# Antibody contacts on a Chloroflexota carrier domain

Target, a carrier domain-containing protein from Chloroflexota: MDYRESLRNYIQNDLLANQAGVNIGYDDDLLLSGLLNSLSVMRLVSHIQEYYRIEVPVEDVIIENFATVQALADYLKQRGI

Starting antibody Fv: VH: QVQLVQSGAEVKKPGSSVKVSCKASGYDFENHLIHWVRQAPGQGLEWMGWIDPELNLEQYNEKFKGRVTITADKSTSTAYMELSSLRSEDTAVYYCARLNDQSNYWGQGTTVTVSS VL: DIQMTQSPSSLSASVGDRVTITCKASQNIGNFLAWYQQKPGKAPKSLISSGSNLQSGVPSRFSGSGSGTDFTLTISSLQPEDFATYFCQQELLILGTFGQGTKVEIK

The predicted pose of the binder on its target:
């Protein structure tokens, strides 16, 4: 399953809905760019848990897993979903 | 212009509870986490937990789980921290703070003294 | 969990000295590190965010550097008002992890 488009749509259209003209690519930085702050990261975690029916441990909320849409998709693939 | 104003100092007996308030102004209360951090005399800063005021989601430091409750009232833009079953080692200054954003803001602190 | 370790735990310095304080993270936190100054009886004051971004109203003698796991706060020429305790804090995780602090005292 390719998670990238589902994740991109959520981040772009829900989390960043109030930012005009934002189009994110799969490799665009979400954390160091400042696009996502701690609040939006936690809401993203909540969405992932609900939509994909998994638990996301706090220790998994790291740059390696959350920096880009591609990284998030890779994380979900590693979790076997 | 962002301000976090906390309730006044408290003197408590062991076994009782304390509830500290934190009134926020100068920003959209629902759009930022509120953290609670304490500092015992002569010690460093110890994170207690946070709350998402919009979704009423909270997370606690495991050390305090079962004794701490963090709540928020959106209508008054006020967060609360309640610590129960107080012990002498809970004597500390308790801060609310808006952390892990582009800018960080701290309340003035609330001294809680637990003594018999 | 991310552990933040400051060094040194205390130091003595004179007005005009260059002071360097380090903070190590137990894992890569990118540039997500803040520095605070705290004086007795006062709330912490933000100095640096994102590793190197000087906060509004903070004198230019303060600077932050580093990324990944190793970070440094530098005071280029210590002033009388700089005698305080300094803390680092990682900004990446929602848990709010602080270094143990570095006390800067008058020599």
């Amino acid at each position: 399953m390719d998670y990238r488009e589902s994740l991109r749509n959520y981040i772009q259209n829900d989390l960043l809905a109030n930012q005009a003209g934002v189009n994110i690519g799969y490799d665009d930085d979400l954390l160091l760019s400042g696009l996502l702050n701690s609040l939006s990261v936690m809401r993203l975690v909540s969405h992932i848990q609900e939509y994909y029916r998994i638990e996301v441990p706090v220790e998994d909320v790291i740059i390696e897993n959350f920096a880009t849409v591609q990284a998030l998709a890779d994380y979900l693939k590693q979790r076997g979903i | 212009q962002v301000q976090l104003v906390q309730s006044g100092a408290e003197v408590k007996k062991p076994g009782s509870s304390v509830k500290v308030s934190c009134k926020a102004s100068g920003y959209d209360f629902e759009n930022h986490l509120i953290h609670w951090v304490r500092q015992a005399p002569g010690q460093g800063l110890e994170w207690m937990g946070w709350i998402d005021p919009e979704l009423n989601l909270e997370q606690y430091n495991e050390k305090f789980k079962g004794r701490v409750t963090i709540t928020a009232d959106k209508s008054t833009s006020t967060a609360y921290m309640e610590l129960s079953s107080l012990r002498s080692e809970d004597t500390a200054v308790y801060y609310c703070a808006r952390l892990n954003d582009q800018s960080n803001y701290w309340g003035q602190g609330t001294t809680v003294t637990v003594s018999s | 969990d991310i552990q933040m370790t400051q060094s040194p735990s205390s130091l003595s310095a004179s007005v005009g000295d260059r002071v360097t304080i380090t903070c190590k993270a137990s894992q890569n936190i990118g540039n997500f590190l803040a520095w605070y100054q705290q004086k007795p009886g006062k709330a912490p004051k933000s100095l640096i965010s994102s590793g190197s971004n000087l906060q509004s109203g903070v004198p230019s003698r303060f600077s932050g550097s580093g990324s990944g796991t190793d970070f440094t706060l530098t005071i280029s020429s210590l002033q009388p008002e700089d005698f305080a305790t300094y803390f680092c804090q990682q900004e990446l995780l929602i848990l709010g992890t602080f270094g143990q602090g570095t006390k800067v005292e008058i020599k």

The site combined helical target residues (Ser38, Leu39, Val41, Met42, Arg43, Ser46, Val58, Ile63, Phe66) with loop residues (Leu31, Leu32, Asn37, Val61, Ile62). Initially, the heavy chain (HC) covered Ser38, Leu39, Met42 and Arg43, while the light chain (LC) lay against hydrophobic side chains, including Met42 and Ile63.

All structures and binding outcomes here were predicted by a model, not measured. Numbering is sequential along each chain, and residues without an HC or LC label belong to the target. Each variant was built on, and compared with, the baseline, meaning the best design up to that point.

## The heavy chain around Ser38 and Arg43

HC L33R + L55W was inferior by the score. HC Leu33 had rested against Leu39 and HC Leu55 against Arg43, but the model could not place the variant reliably. Extra bulk, or a positive charge near Arg43, may have been responsible.

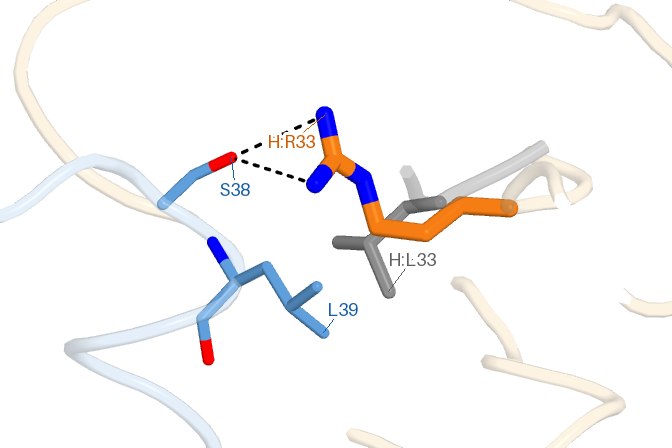
HC L33R beside Ser38 and Leu39, with the old side chain gray, the new one orange and target residues blue. These views use one predicted model apiece and draw its polar contacts as dashes; the discussion ignores those that don't recur across predictions.

HC H32V + L57Y left computed binding about level. HC position 32 only grazed Leu39 with either residue. HC Tyr57 pressed against Ser46, which the leucine had just reached, and hydrogen-bonded to Gln49, while LC Leu93 picked up Ile62. These extra contacts brought no evident benefit, so the baseline stayed.

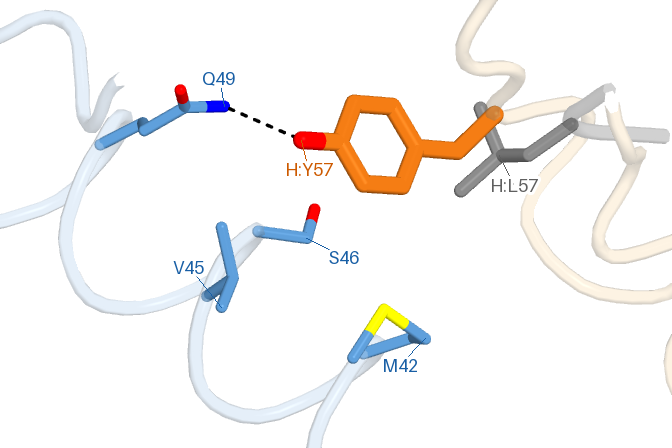
HC L57Y with Met42, Val45, Ser46 and Gln49.

HC N100L + LC G30N + N31G was predicted to be tolerated, without gain. HC Leu100 traded a backbone hydrogen bond to Ser38 for packing, LC Asn30 bonded to the Leu32 backbone, and LC Gly31 lost a faint contact with Leu32. The pose shifted, adding LC contacts with Ile63 and Leu31 but separating LC Ile94 from Met42 and LC Phe32 from Leu31. HC Glu62 also approached the like-charged Glu59. Gains and losses plausibly cancelled.

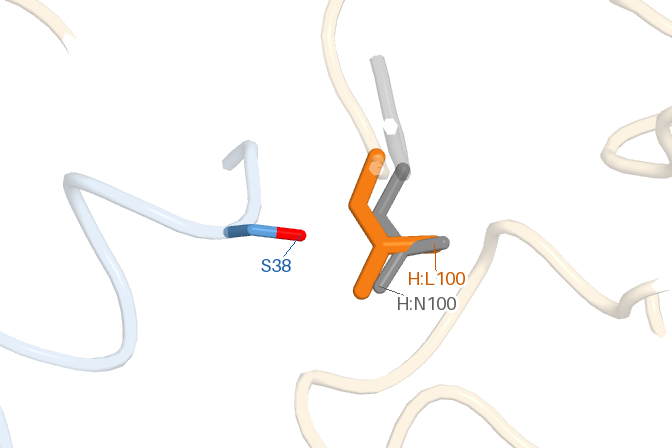
HC N100L next to Ser38.

HC N100Q + LC I29F also ranked alongside the baseline. HC Gln100 gave up the Ser38 bond and merely brushed Asn37 and Leu39, and HC Glu54 stopped leaning on Arg43. LC Phe29 made fuller contact with Ile63 than the isoleucine had. The hydrogen bond from HC position 100 again looked replaceable.

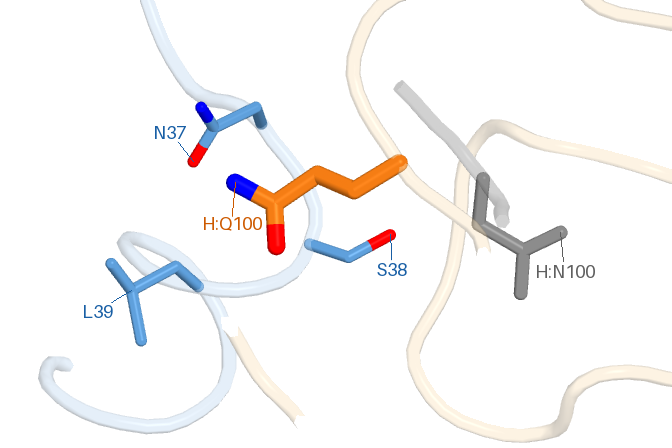
HC N100Q with Asn37, Ser38 and Leu39.

With HC N56L + N100D + D101Q, computed binding went up, and all three changes entered the baseline. The contacts explained little. HC position 56 stayed clear of the target, HC Asp100 lost the Ser38 bond, and HC Gln101 skimmed Leu36 and Asn37 where the aspartate had skimmed Asn37 and Ser38. Elsewhere, LC Leu93 gained Ile62.

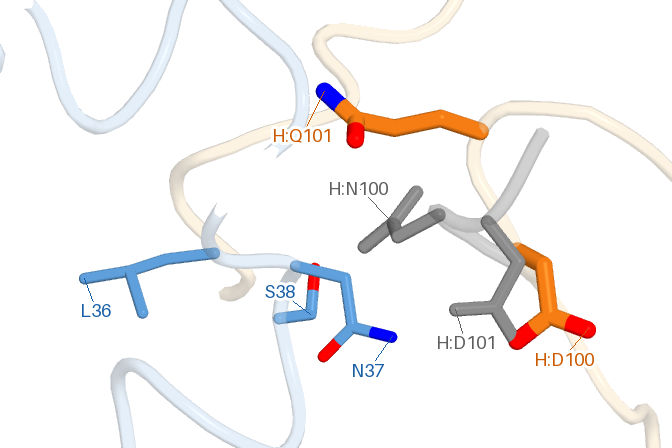
HC D101Q + N100D near Leu36, Asn37 and Ser38.

## The light-chain loops and Ser38

LC Q27L + L93E + L95W was predicted to be severely damaging, and no dependable pose emerged. LC Gln27 had been marginal, but LC Leu93 had covered Val61 and Ile62, and LC Leu95 had met Val58. Burying a carboxylate among such side chains is costly, and the tryptophan may also have been too large.

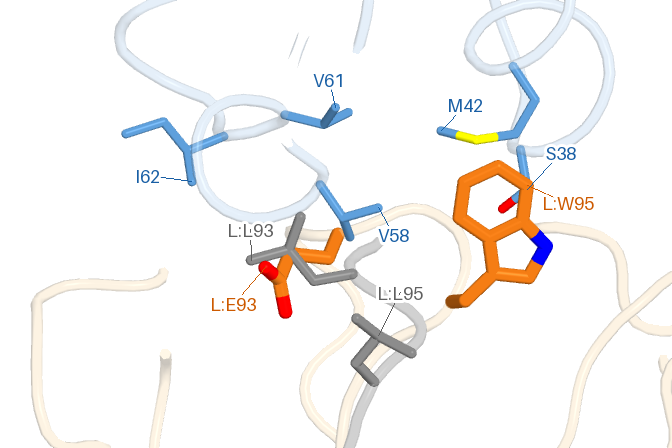
LC L93E + L95W laid onto the earlier pose, with Ser38, Met42, Val58, Val61 and Ile62.

HC E54T + LC F32P + E91L ranked lower. The ring of LC Phe32 had spanned Leu31, Leu32 and Ile63, whereas proline made no lasting contact. LC Leu91 gained a backbone hydrogen bond to Ser38 and LC Ile94 reached Val41, while HC position 54 remained at the fringe of Arg43. Uncovering the hydrophobic patch probably outweighed those gains.

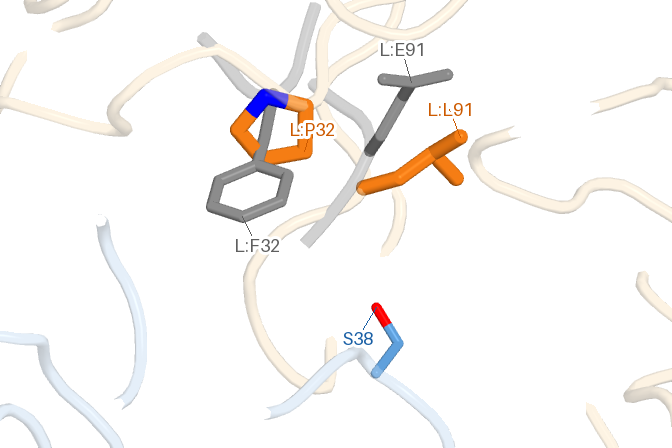
LC F32P + E91L near Ser38, with the old binder laid onto the new pose.

HC L33G + LC G96Y was far superior by the score and became the baseline. HC Leu33 had lain against Ser38 and Leu39, and glycine kept only a trace of the Leu39 contact. LC Tyr96, replacing a glycine that made no steady contact, both packed against Ser38 and hydrogen-bonded to it. HC Trp50 gained Ser38 and Leu39, and HC Leu57 gained Arg43. Removing bulk from one chain may have made room for the other's tyrosine, although neither change was tested alone.

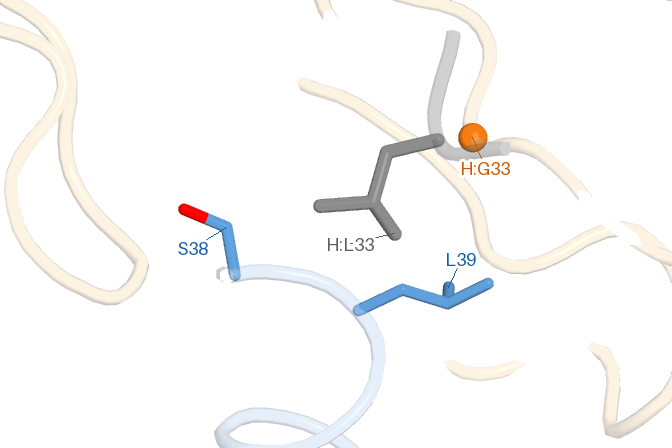
HC L33G beside Ser38 and Leu39.

## CDR-H2 and CDR-L3 around Met42

HC D52N + LC L92A was expected to hurt binding. HC Asn52 bonded to the Leu39 backbone and touched Leu39 and Met42, but the aspartate's salt bridge to Arg43 was gone. HC Leu57 also came away from Met42, Arg43 and Ser46. LC Ala92 hardly reached Ile63, though LC Phe32 and LC Leu93 filled in there. Either the lost charge pair or the shortened side chain could have mattered.

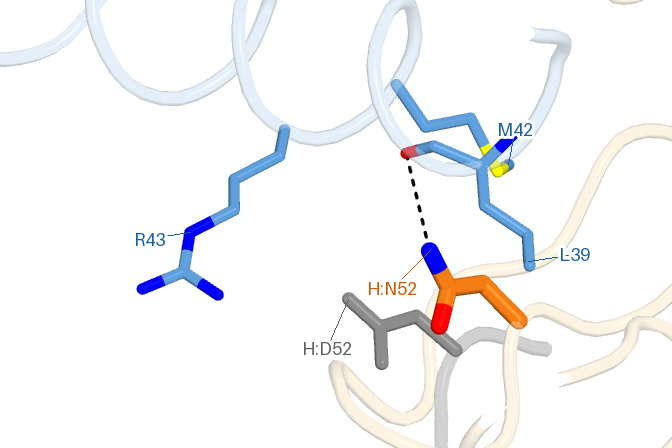
HC D52N with Leu39, Met42 and Arg43.

Computed binding fell sharply with HC L57Y + LC I94W. HC Leu57 had bridged Met42, Arg43 and Ser46, of which tyrosine kept only Met42. LC Trp94 retained Met42 and Val61 but exchanged Val41 for Val45. The same tyrosine had been tolerated earlier, which suggested that the tryptophan was at fault or that this baseline left less room at HC position 57.

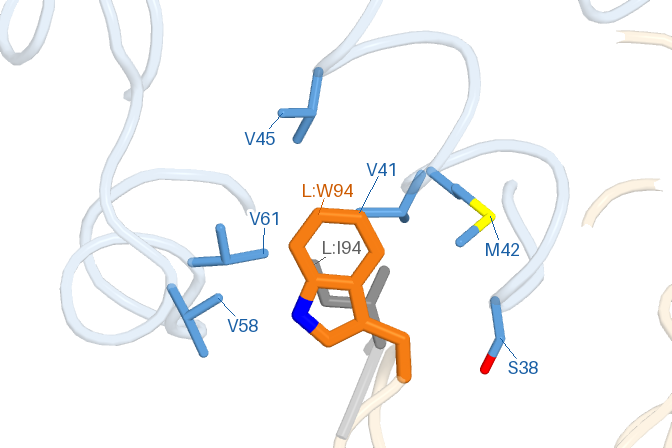
LC I94W among Ser38, Val41, Met42, Val45, Val58 and Val61.

HC E58M + LC I94Y ranked below the baseline. HC position 58 only brushed Met42, before and after. LC Tyr94 kept the isoleucine's partners, Val41, Met42 and Val61, and added Val45, so lost contacts did not explain the result. A compact aliphatic side chain may simply have fitted better than a ring.

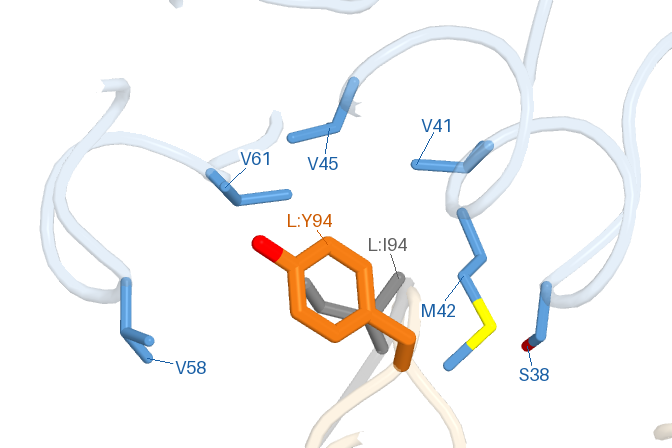
LC I94Y among Ser38, Val41, Met42, Val45, Val58 and Val61.

HC W50M + L57R + LC L92W proved far inferior by the score. HC Met50 held Met42 but lost the tryptophan's coverage of Ser38 and Leu39. HC Arg57 left Met42 and Arg43, forming a hydrogen bond to Ser46 and a salt bridge to Glu50. LC Trp92 spread from Ile63 to Leu31 and Ile62 and bonded to the Val61 backbone. Meanwhile, LC Ile94 lost Val41 and LC Tyr96 no longer packed against Ser38. New contacts at the edges apparently could not repay a loosened center.

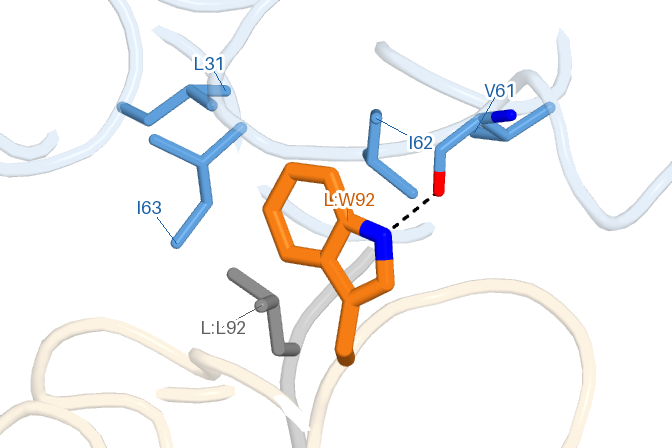
LC L92W with Leu31, Val61, Ile62 and Ile63.

For LC E91P + L93F + Y96K, the prediction was a large drop in binding. LC Leu93 had contacted Leu31, Val41, Val61 and Ile62 while its backbone bonded to Ser38, but phenylalanine met only Ile62 and Ile63. LC Lys96 still hydrogen-bonded to Ser38, without the ring's packing, and LC Pro91 added a backbone bond there. Hydrogen bonds to Ser38 seemed insufficient without close nonpolar packing around them.

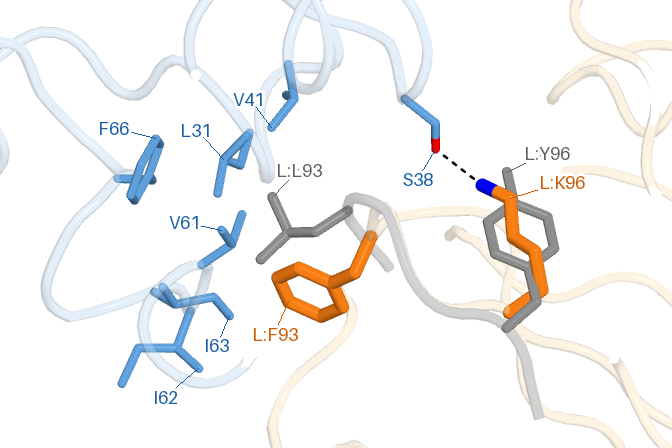
LC L93F + Y96K with Leu31, Ser38, Val41, Val61, Ile62, Ile63 and Phe66.

## The Leu31–Leu32–Ile63 patch and the helical face

HC E58T + LC G30L was predicted to be advantageous, and both changes were carried forward. LC Gly30 had scarcely reached Leu32 and Ile63, whereas leucine settled against both and against Leu31. LC Asn28 gained Ile63 and LC Asn31 gained Leu32. HC Thr58 remained peripheral to Met42, so better coverage of the hydrophobic patch was the likelier, though unisolated, cause.

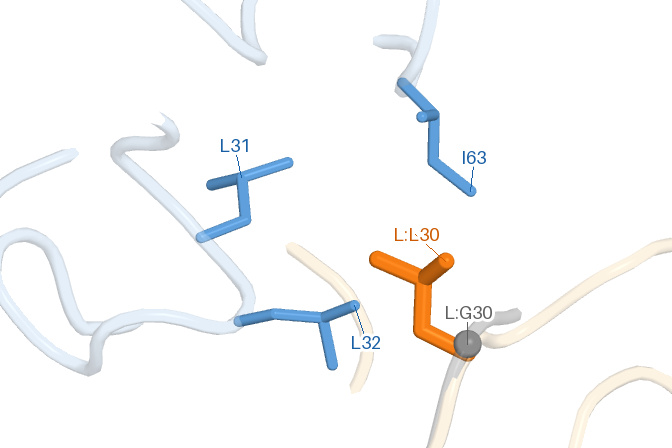
LC G30L with Leu31, Leu32 and Ile63.

HC D52G + LC L30I ranked far lower, with no trustworthy pose. Glycine removed the side chain that had rested on Leu39 and paired with Arg43, while isoleucine altered the shape that had fitted Leu31, Leu32 and Ile63. Together with the HC D52N variant, this pointed to the salt bridge, but the isoleucine could not be excluded.

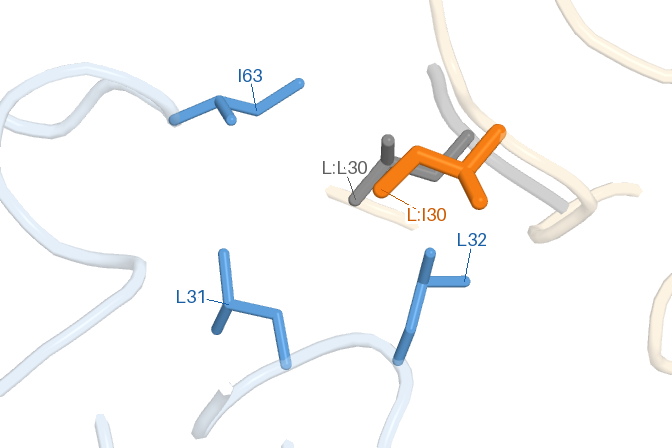
LC L30I laid onto the earlier pose, with Leu31, Leu32 and Ile63.

HC E30T + N31D + Q102T made no appreciable difference to computed binding. HC position 30 bonded to Arg43 through its backbone, which threonine preserved. HC position 31 still only grazed Leu39, and HC position 102 stayed out of contact. The baseline was kept.

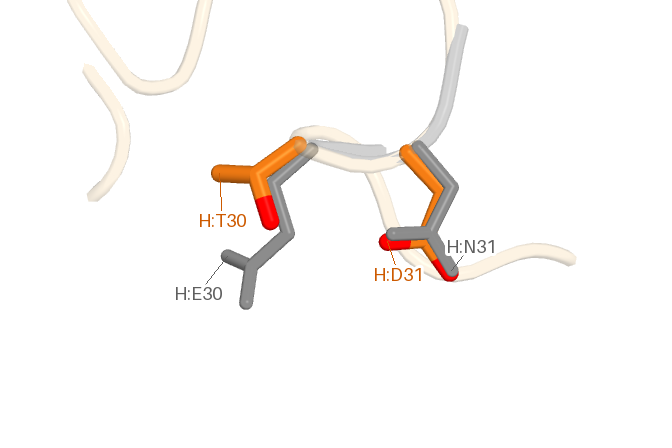
HC E30T + N31D, with no target residue close enough to be drawn.

LC L93I + I94S + L95P was expected to hurt greatly. LC Ile93 kept only Ile62, LC Ser94 abandoned Val41, Met42 and Val61 for a slight touch of Val58, and LC Pro95 lost Val58. LC Tyr96 also lost its hydrogen bond to Ser38. New contacts from HC Gln59 to Met42 and from the LC Glu91 backbone to Ser38 evidently could not replace the loop's hydrophobic surface.

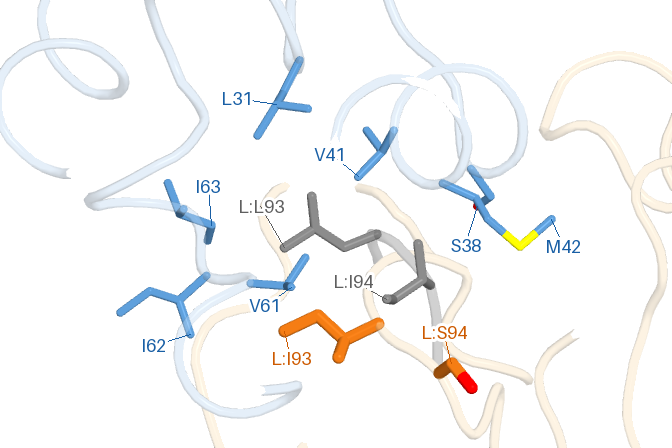
LC L93I + I94S with Leu31, Ser38, Val41, Met42, Val61, Ile62 and Ile63.

With HC E30W + L57V + LC I94Y, computed binding went down. HC Trp30 preserved the backbone bond to Arg43, but the shorter HC Val57 kept only Met42, losing Arg43 and Ser46. LC Tyr94 again added Val45, and LC Asn31 slipped off Leu32. The valine, the tyrosine or both were plausible causes.

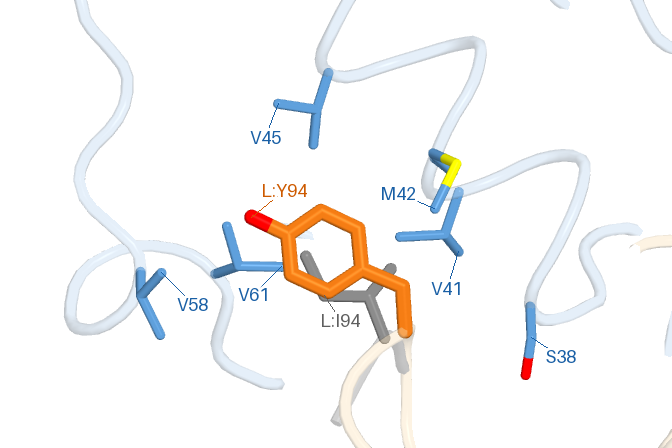
LC I94Y with Ser38, Val41, Met42, Val45, Val58 and Val61.

## The complete interface

The best design overall carried HC L33G + N56L + E58T + N100D + D101Q and LC G30L + G96Y. It ranked far above the start, with a confidently predicted interface in which HC Gln101 packed against Asn37 and Ser38 and hydrogen-bonded to Ser38.

Its sequence: VH: QVQLVQSGAEVKKPGSSVKVSCKASGYDFENHGIHWVRQAPGQGLEWMGWIDPELLLTQYNEKFKGRVTITADKSTSTAYMELSSLRSEDTAVYYCARLDQQSNYWGQGTTVTVSS VL: DIQMTQSPSSLSASVGDRVTITCKASQNILNFLAWYQQKPGKAPKSLISSGSNLQSGVPSRFSGSGSGTDFTLTISSLQPEDFATYFCQQELLILYTFGQGTKVEIK

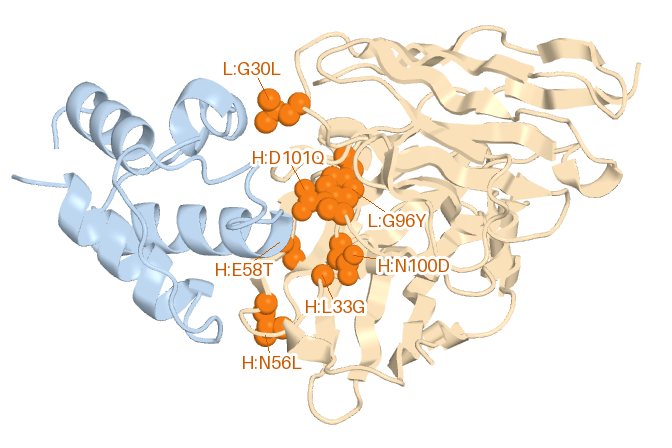
The whole final complex, with the target pale blue, the binder pale orange and side chains that differ from the start as orange spheres.

The predictions favored enclosing Ser38 with both packing and hydrogen bonds, using HC Trp50, HC Gln101 and LC Tyr96, the last paired with a glycine at HC position 33. Arg43 was best served by the negative charge of HC Asp52, with HC Leu55 and HC Leu57 alongside. The hydrophobic surface from Val41 and Met42 to Val58, Val61, Ile62 and Ile63 suited the aliphatic run of LC Leu92, Leu93, Ile94 and Leu95. LC Leu30 and Phe32 covered the adjoining patch around Leu31.

The predictions argued against removing the HC Asp52 charge, stripping nonpolar surface from the LC loops, or putting charged or aromatic residues at LC position 93 and aromatic ones at LC position 94. Because changes came in groups, these preferences remained inferences. Across the variants, the model favored a close fit at the center over additional contacts at the rim.